User: An asparagine in a loop of this bacterial DUF4313 domain-containing protein lies against a nanobody's CDR2. What improves the fit there and nearby?

The target is MKTYDFKGTEVSLNFTSYRNNGALAVEMNTVPDDDSYAVITVNLNSPLQNDTMAFVDENNLPGIGAWLKKHRIAKPLGFIQRSGFCSYELYSFLRHE

The starting nanobody is QVQLVESGGGLVQPGGRLRLSCAASGFTFSTRLMQWYRQSPGTERELVAAIYVLSGKTDYGDSVKGRFTISRDNAKTTVYLEMNSLKPEDTATYYCSATRLDDQYWGRGTQVTVSS

Computed backbone of the complex, before any changes:
């Protein structure tokens, strides 16, 4: 199990999917307790080109985009979508090979 | 099990104030967003205010910006809506909502009536 440091907390990532449309969901869990800490992604219910793409919740997790890039977990795609009061950027999530 | 219970509604004169509370149980840090909505007779449900659970970021609808304040008690899973300078147009049933992953949870609502 690969672990990371997020703002001083040791975390792991759970790659799963949203129940309603199968879109990529990425949950951040604490280590070693495996308690849900946060959900990195946001389901905007927009059709996406593939299952590696997801909008990222910078509004709830300031700095998450830079963190994802630093750890080579995801890359920003530059596409932004508004939902509710906020805007969200689309990322492509990278599986290590 | 997630449960939301609103309180603090009532009858108030124009220009008055009220504080609504939403007591939540069964929530964790994985809940990303808590919101207040309102609905007046003959209208669609309107998003009034939102608070992001981890960042504390807040947002408001244009009709209430500057008059309403959403906040959260970090020691308890309680969300508040402080409503100042109330107008007859604010008369509505106010609902608390919480979002976790796909699931959106709703309270039963509390009535706010602003009348002379």
């Amino acid at each position: 199990m690969k672990t990371y440091d997020f703002k001083g907390t040791e975390v792991s990532l759970n790659f799963t999917s949203y129940r309603n449309n199968g879109a990529l969901a990425v949950e951040m869990n604490t280590v070693p307790d495996d308690d849900s800490y946060a959900v990195i992604t946001v389901n905007l219910n927009s059709p996406l080109q593939n299952d590696t793409m997801a909008f990222v919740d910078e509004n709830n997790l300031p700095g998450i985009g830079a963190w994802l890039k630093k750890h080579r977990i995801a890359k920003p795609l530059g596409f932004i979508q508004r939902s509710g009061f906020c805007s969200y950027e689309l990322y492509s999530f990278l599986r290590h090979e | 099990q997630v449960q939301l219970v609103e309180s603090g509604g009532g009858l108030v004169q124009p220009g008055g104030r009220l504080r609504l509370s939403c007591a939540a149980s069964g929530f964790t840090f994985s809940t990303r967003l808590m919101q207040w909505y309102r609905q007046s007779p003959g209208t669609e449900r309107e998003l009034v205010a939102a608070i992001y659970v981890l960042s504390g970021k807040t947002d408001y609808g244009d009709s209430v910006k500057g008059r309403f304040t959403i906040s959260r008690d970090n020691a308890k899973t309680t969300v508040y809506l402080e409503m100042n300078s109330l107008k007859p147009e604010d008369t509505a049933t106010y609902y608390c909502s919480a979002t976790r992953l796909d699931d959106q949870y709703w309270g039963r609502g509390t009535q706010v009536t602003v009348s002379s």

Model: All structures and binding verdicts here come from computation, not experiment. That asparagine is the target's N60. CDR2 also meets target F85, while CDR3 reaches target Y18, R19 and E27. Numbering is sequential along each chain, not by an antibody scheme. Every change is made to the nanobody and judged against the baseline, the best design so far.

User: What do R32F and R100F do together?

Model: Predicted affinity is far lower. In the baseline, R32 of CDR1 rests against target V42, and R100 of CDR3 forms a salt bridge with target E27. Phenylalanine cannot pair charges, but the design has no reliable pose, and neither change can be blamed alone.

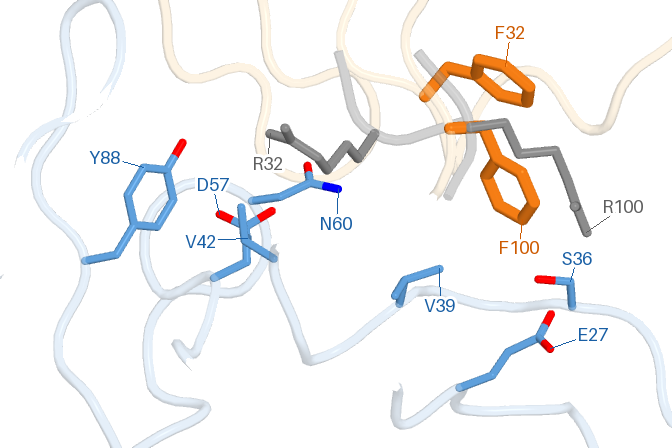
R32F and R100F near target E27 and V42, with old side chains gray, new ones orange and target residues blue. Dashes in these pictures mark polar contacts in a single prediction; the text counts only contacts that most of the models share.

User: And D103E, in CDR3?

Model: Predicted affinity is about unchanged. Either acid pairs with target R19, and a new salt bridge from binder R32 to target D57 brings no clear benefit. D103 stays.

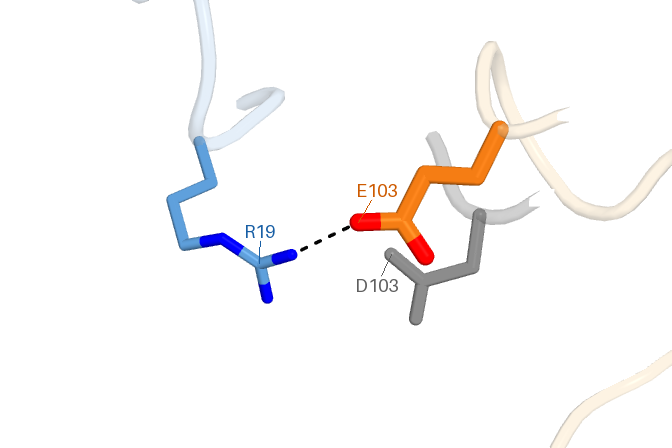
D103E beside target R19.

User: What about D59Y, in CDR2?

Model: This is expected to be a weaker binder. Like the aspartate, tyrosine touches target F85, and it adds contact with target C86 and a hydrogen bond to target N59. These gains leave the decline unexplained.

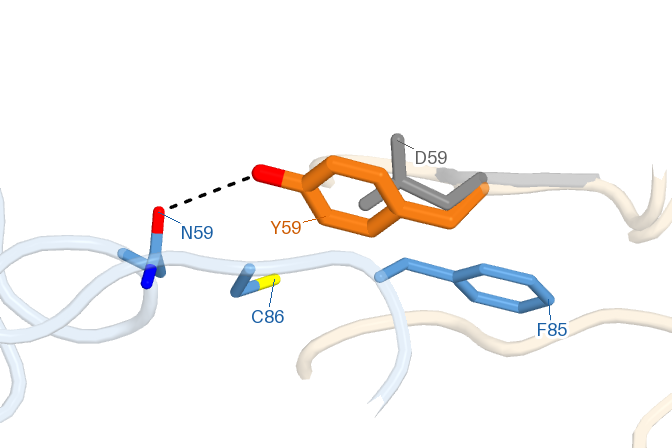
D59Y with target N59, F85 and C86.

User: How does Y52F, also in CDR2, fare?

Model: Predicted affinity increases, making this the baseline. The ring still lies against target N59, N60 and C86 but gives up its hydrogen bond to target Y88. Binder R32 now bonds to Y88, and framework L47 touches target G84. The ring seems to matter more than its hydroxyl.

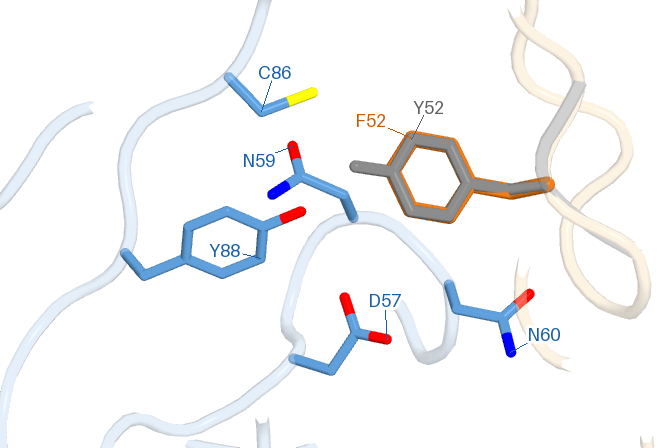
Y52F among target N59, N60, C86 and Y88.

User: Suppose F52T, S55R, D59S and D102T come together?

Model: Predicted affinity decreases sharply, and no dependable pose emerges. The changes remove the ring at 52, the serine that hydrogen-bonds to target N59 and N60, the aspartate against target F85 and an acid paired with target R19. Their effects cannot be separated.

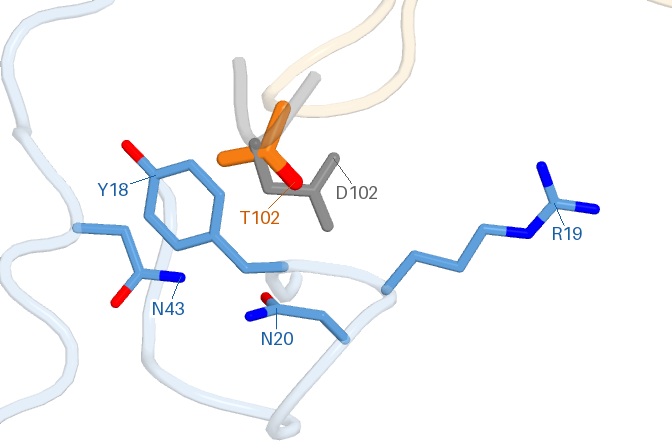
D102T near target Y18, R19 and N20.

User: And F52N alone?

Model: A much weaker binder is expected, with no trustworthy placement. A small polar amide probably cannot replace the broad ring face covering target N59, N60 and C86.

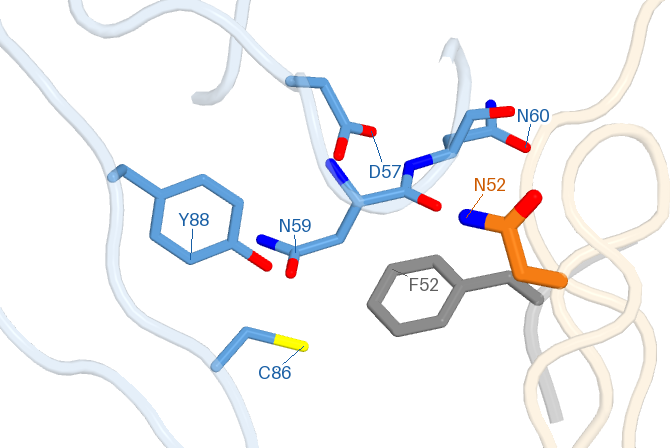
F52N near target N59, N60 and C86.

User: What happens with L54N, in CDR2?

Model: Predicted affinity is much lower, and the pose is uncertain. Leucine nestles against target A38 and N60, with its backbone bonded to N60. Asparagine is similar in size but polar, suggesting this spot favors a nonpolar side chain.

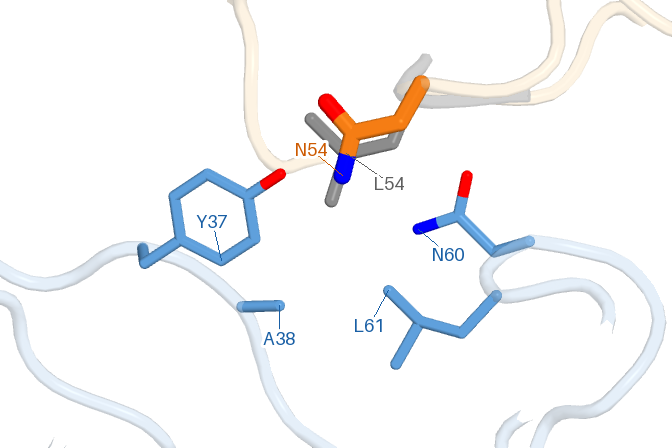
L54N laid onto the baseline's pose, near target A38 and N60.

User: How about R32S with D59M?

Model: Predicted affinity decreases greatly, leaving no credible pose. In this baseline, R32 touches target V42 and bonds to target D57 and Y88, a reach serine lacks. D59's contact with target F85 is also altered, so either change could be responsible.

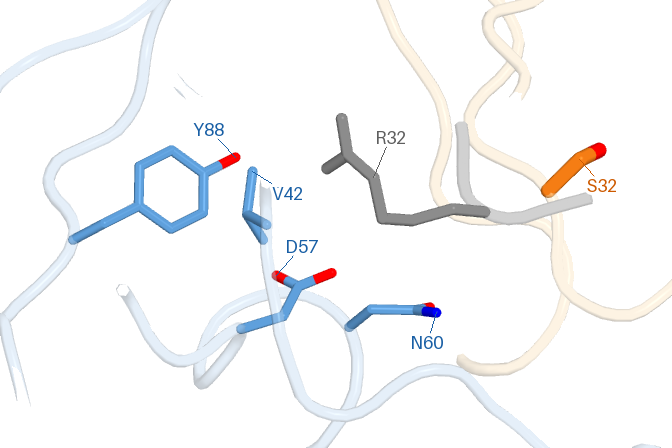
R32S laid onto the baseline's pose, near target V42, D57 and Y88.

User: What of L54A with L101P, the latter in CDR3?

Model: The design is expected to be a far weaker binder. Alanine keeps the backbone bond to target N60 but loses leucine's packing. Proline still touches target Y18 and V39, yet binder D102 and D103 lose their bonds to target R19. Proline may distort CDR3, though the alanine could contribute too.

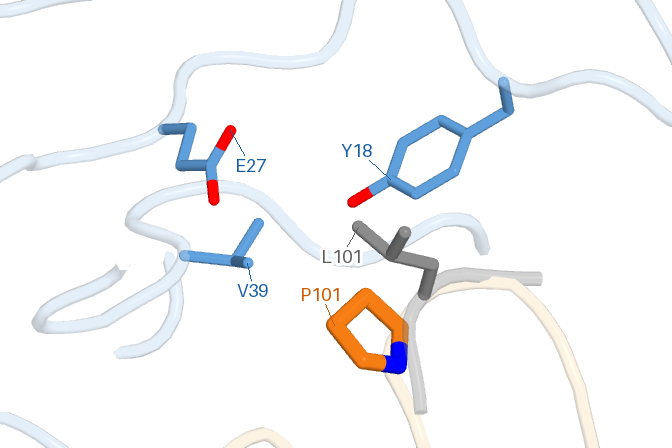
L101P with target Y18, E27 and V39.

User: And V53P, in CDR2, with L101M?

Model: Predicted affinity is far higher, and both enter the baseline. Proline trades a backbone hydrogen bond to target N60 for packing against it. Flexible methionine keeps target Y18 and V39 and also reaches target A25. Binder L54 now meets target Y37 and R100 regains its salt bridge to E27, while R32 loses steady contact. Neither change can be credited separately.

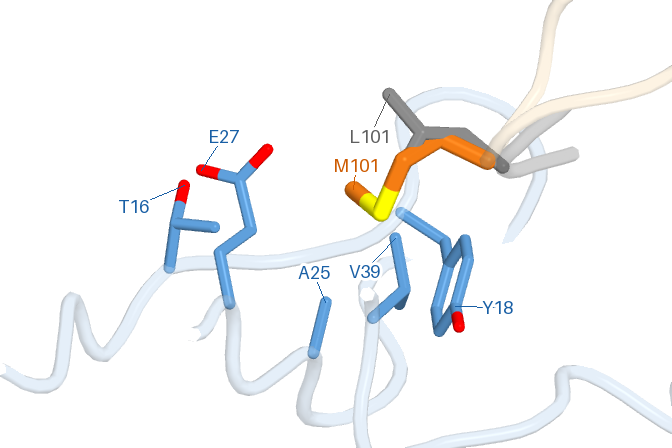
L101M with target Y18, A25 and V39.

User: What about T31I, F52Y, L54I and T99K?

Model: Predicted affinity holds about level, so the baseline stands. Tyrosine restores the hydrogen bond to target Y88, and I54 touches target N60 and L61 instead of Y37 and L61. CDR1 position 31 only grazes the target, and CDR3 position 99 makes no lasting contact, before or after.

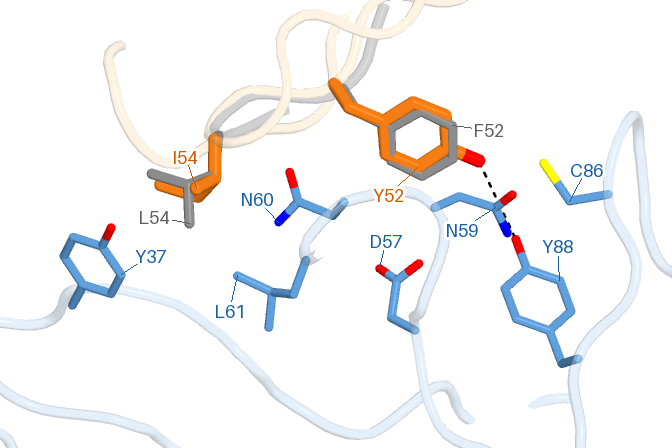
F52Y and L54I near target N60, L61 and Y88.

User: And F52W with L54V?

Model: There is little difference in predicted affinity, and neither is kept. Tryptophan covers the same target residues as phenylalanine, while valine retains target Y37 and L61 and adds packing against N60. A larger ring and a smaller aliphatic group seem tolerated together.

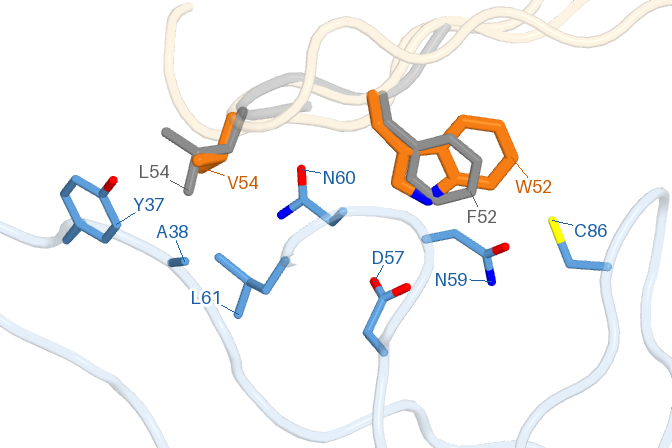
F52W and L54V near target Y37, N59, N60 and L61.

User: What does D102A do in CDR3?

Model: Predicted affinity decreases steeply. Aspartate touches target Y18 and R19 and hydrogen-bonds to R19's backbone. Alanine touches target Y18 and N20 but lets go of R19, which suggests the carboxylate anchors this loop.

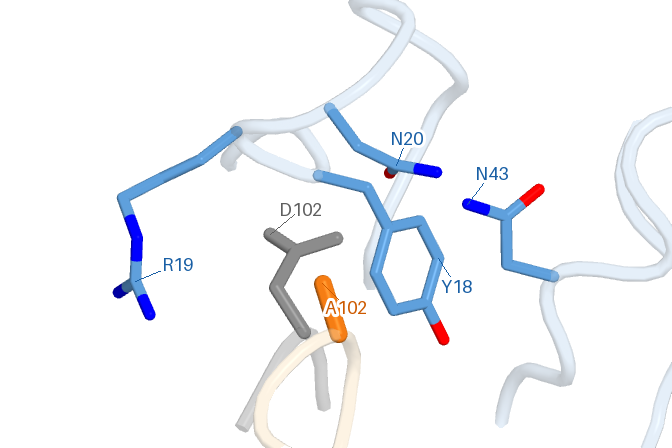
D102A with target Y18, R19 and N20.

User: How does R32Y with F52W compare?

Model: Predicted affinity is much the same, and the baseline remains. Tryptophan preserves the ring's contacts. Neither residue at 32 engages the target steadily, so the arginine appears dispensable in this baseline.

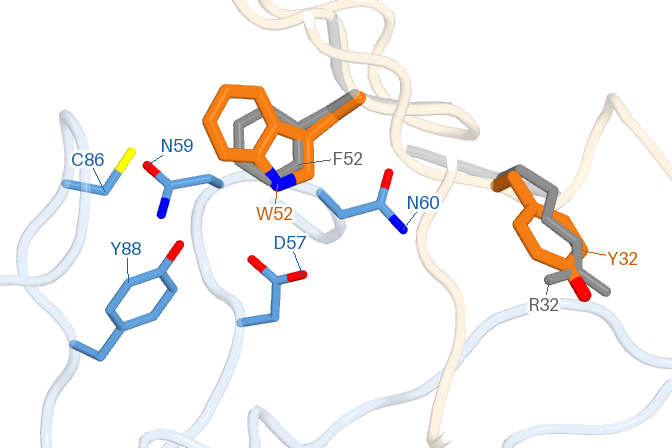
F52W and R32Y near target D57, N59, N60 and C86.

User: What about F52Y, P53A, L54F and M101V?

Model: A much weaker binder is expected. Y52 and F54 keep their predecessors' packing, and A53 swaps packing on target N60 for a backbone bond. However, position 54 loses its bond to N60, and binder S55 its bonds to target N59 and N60. V101 gains target E27 but loses Y18. New CDR1 bonds to target S36 and Y37 apparently cannot compensate, and no single culprit is isolated.

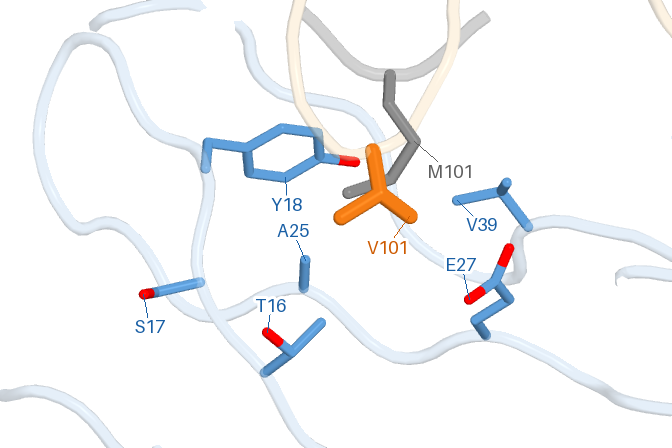
M101V with target Y18, A25, E27 and V39.

User: And T31I by itself?

Model: Predicted affinity is essentially unchanged, so it is not retained. Both side chains only brush target S36 and Y37.

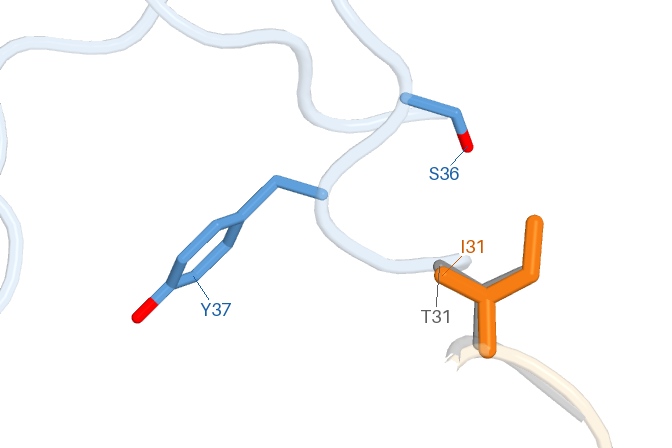
T31I beside target S36 and Y37.

User: What if T31I, R32Y, L54V and T99K are combined?

Model: This is expected to be a stronger binder and becomes the baseline. I31 now settles against target S36, and V54 adds packing against target N60 while keeping Y37 and L61. Y32 and K99 make no steady contact. Each change has appeared in a design that came out level, so the gain may depend on the combination.

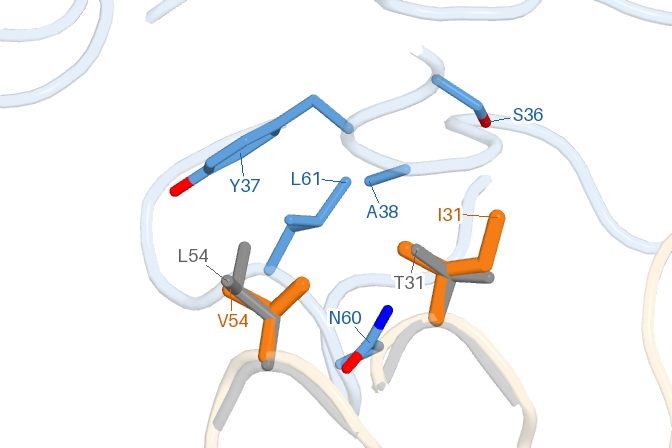
L54V and T31I with target S36, Y37, N60 and L61.

User: How do V54L and M101F fare?

Model: Predicted affinity is lower. Leucine gives up valine's packing against target N60, and phenylalanine gains target T16 but loses E27. A rigid ring may fit these strands less well than methionine, though either change could account for the decline.

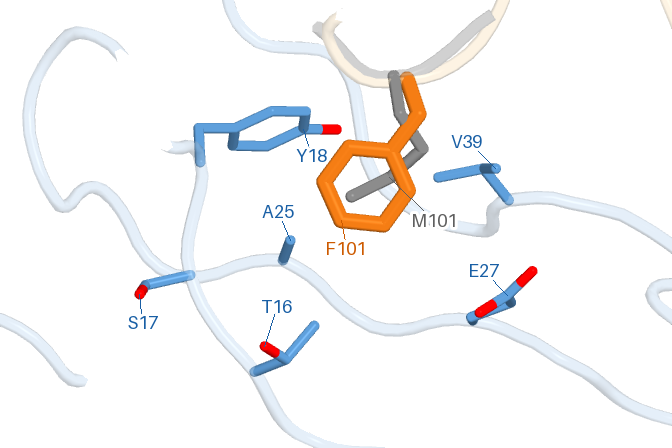
M101F with target T16, Y18, A25, E27 and V39.

User: And I31H, F52K, V54M and M101T?

Model: Predicted affinity is far lower, with no reliable pose. All four replace side chains that sit against the target. Losing the ring at 52 is a plausible cause, given F52N, but is not isolated here.

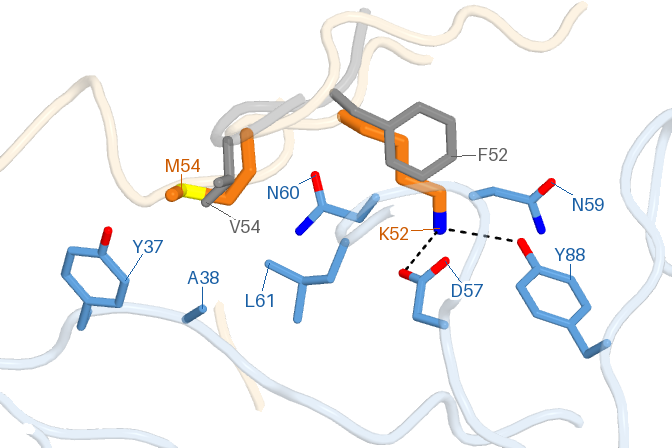
V54M and F52K near target Y37, N59, N60 and L61.

User: Which design is best overall?

Model: The one carrying T31I, R32Y, Y52F, V53P, L54V, T99K and L101M. Its predicted affinity is far higher than the start's, and its interface is modelled with confidence.

Its sequence is QVQLVESGGGLVQPGGRLRLSCAASGFTFSIYLMQWYRQSPGTERELVAAIFPVSGKTDYGDSVKGRFTISRDNAKTTVYLEMNSLKPEDTATYYCSAKRMDDQYWGRGTQVTVSS

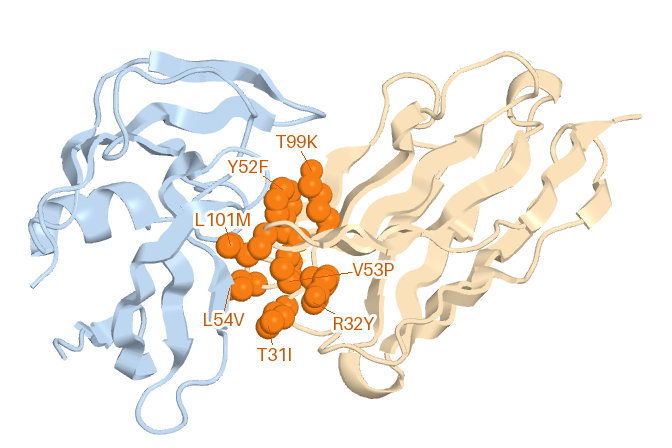
The final complex, target pale blue and binder pale orange, with side chains that differ from the start as orange spheres.

User: So what does this target want from a binder?

Model: The predictions favor CDR2 closely fitted around target N60: an aromatic ring at 52, a modest aliphatic side chain at 54, and S55 hydrogen-bonding to the target loop. Proline at 53 and methionine at 101 are favored as a pair, the methionine lying across target Y18, A25 and V39. CDR3 also supplies complementary charges, with R100 facing target E27, and D102 and an acid at 103 facing target R19.

The predictions argue against asparagine at 52 or 54, tyrosine at 59 and alanine at 102. Designs with proline, valine or phenylalanine at 101 also have lower predicted affinity, though each carries other changes.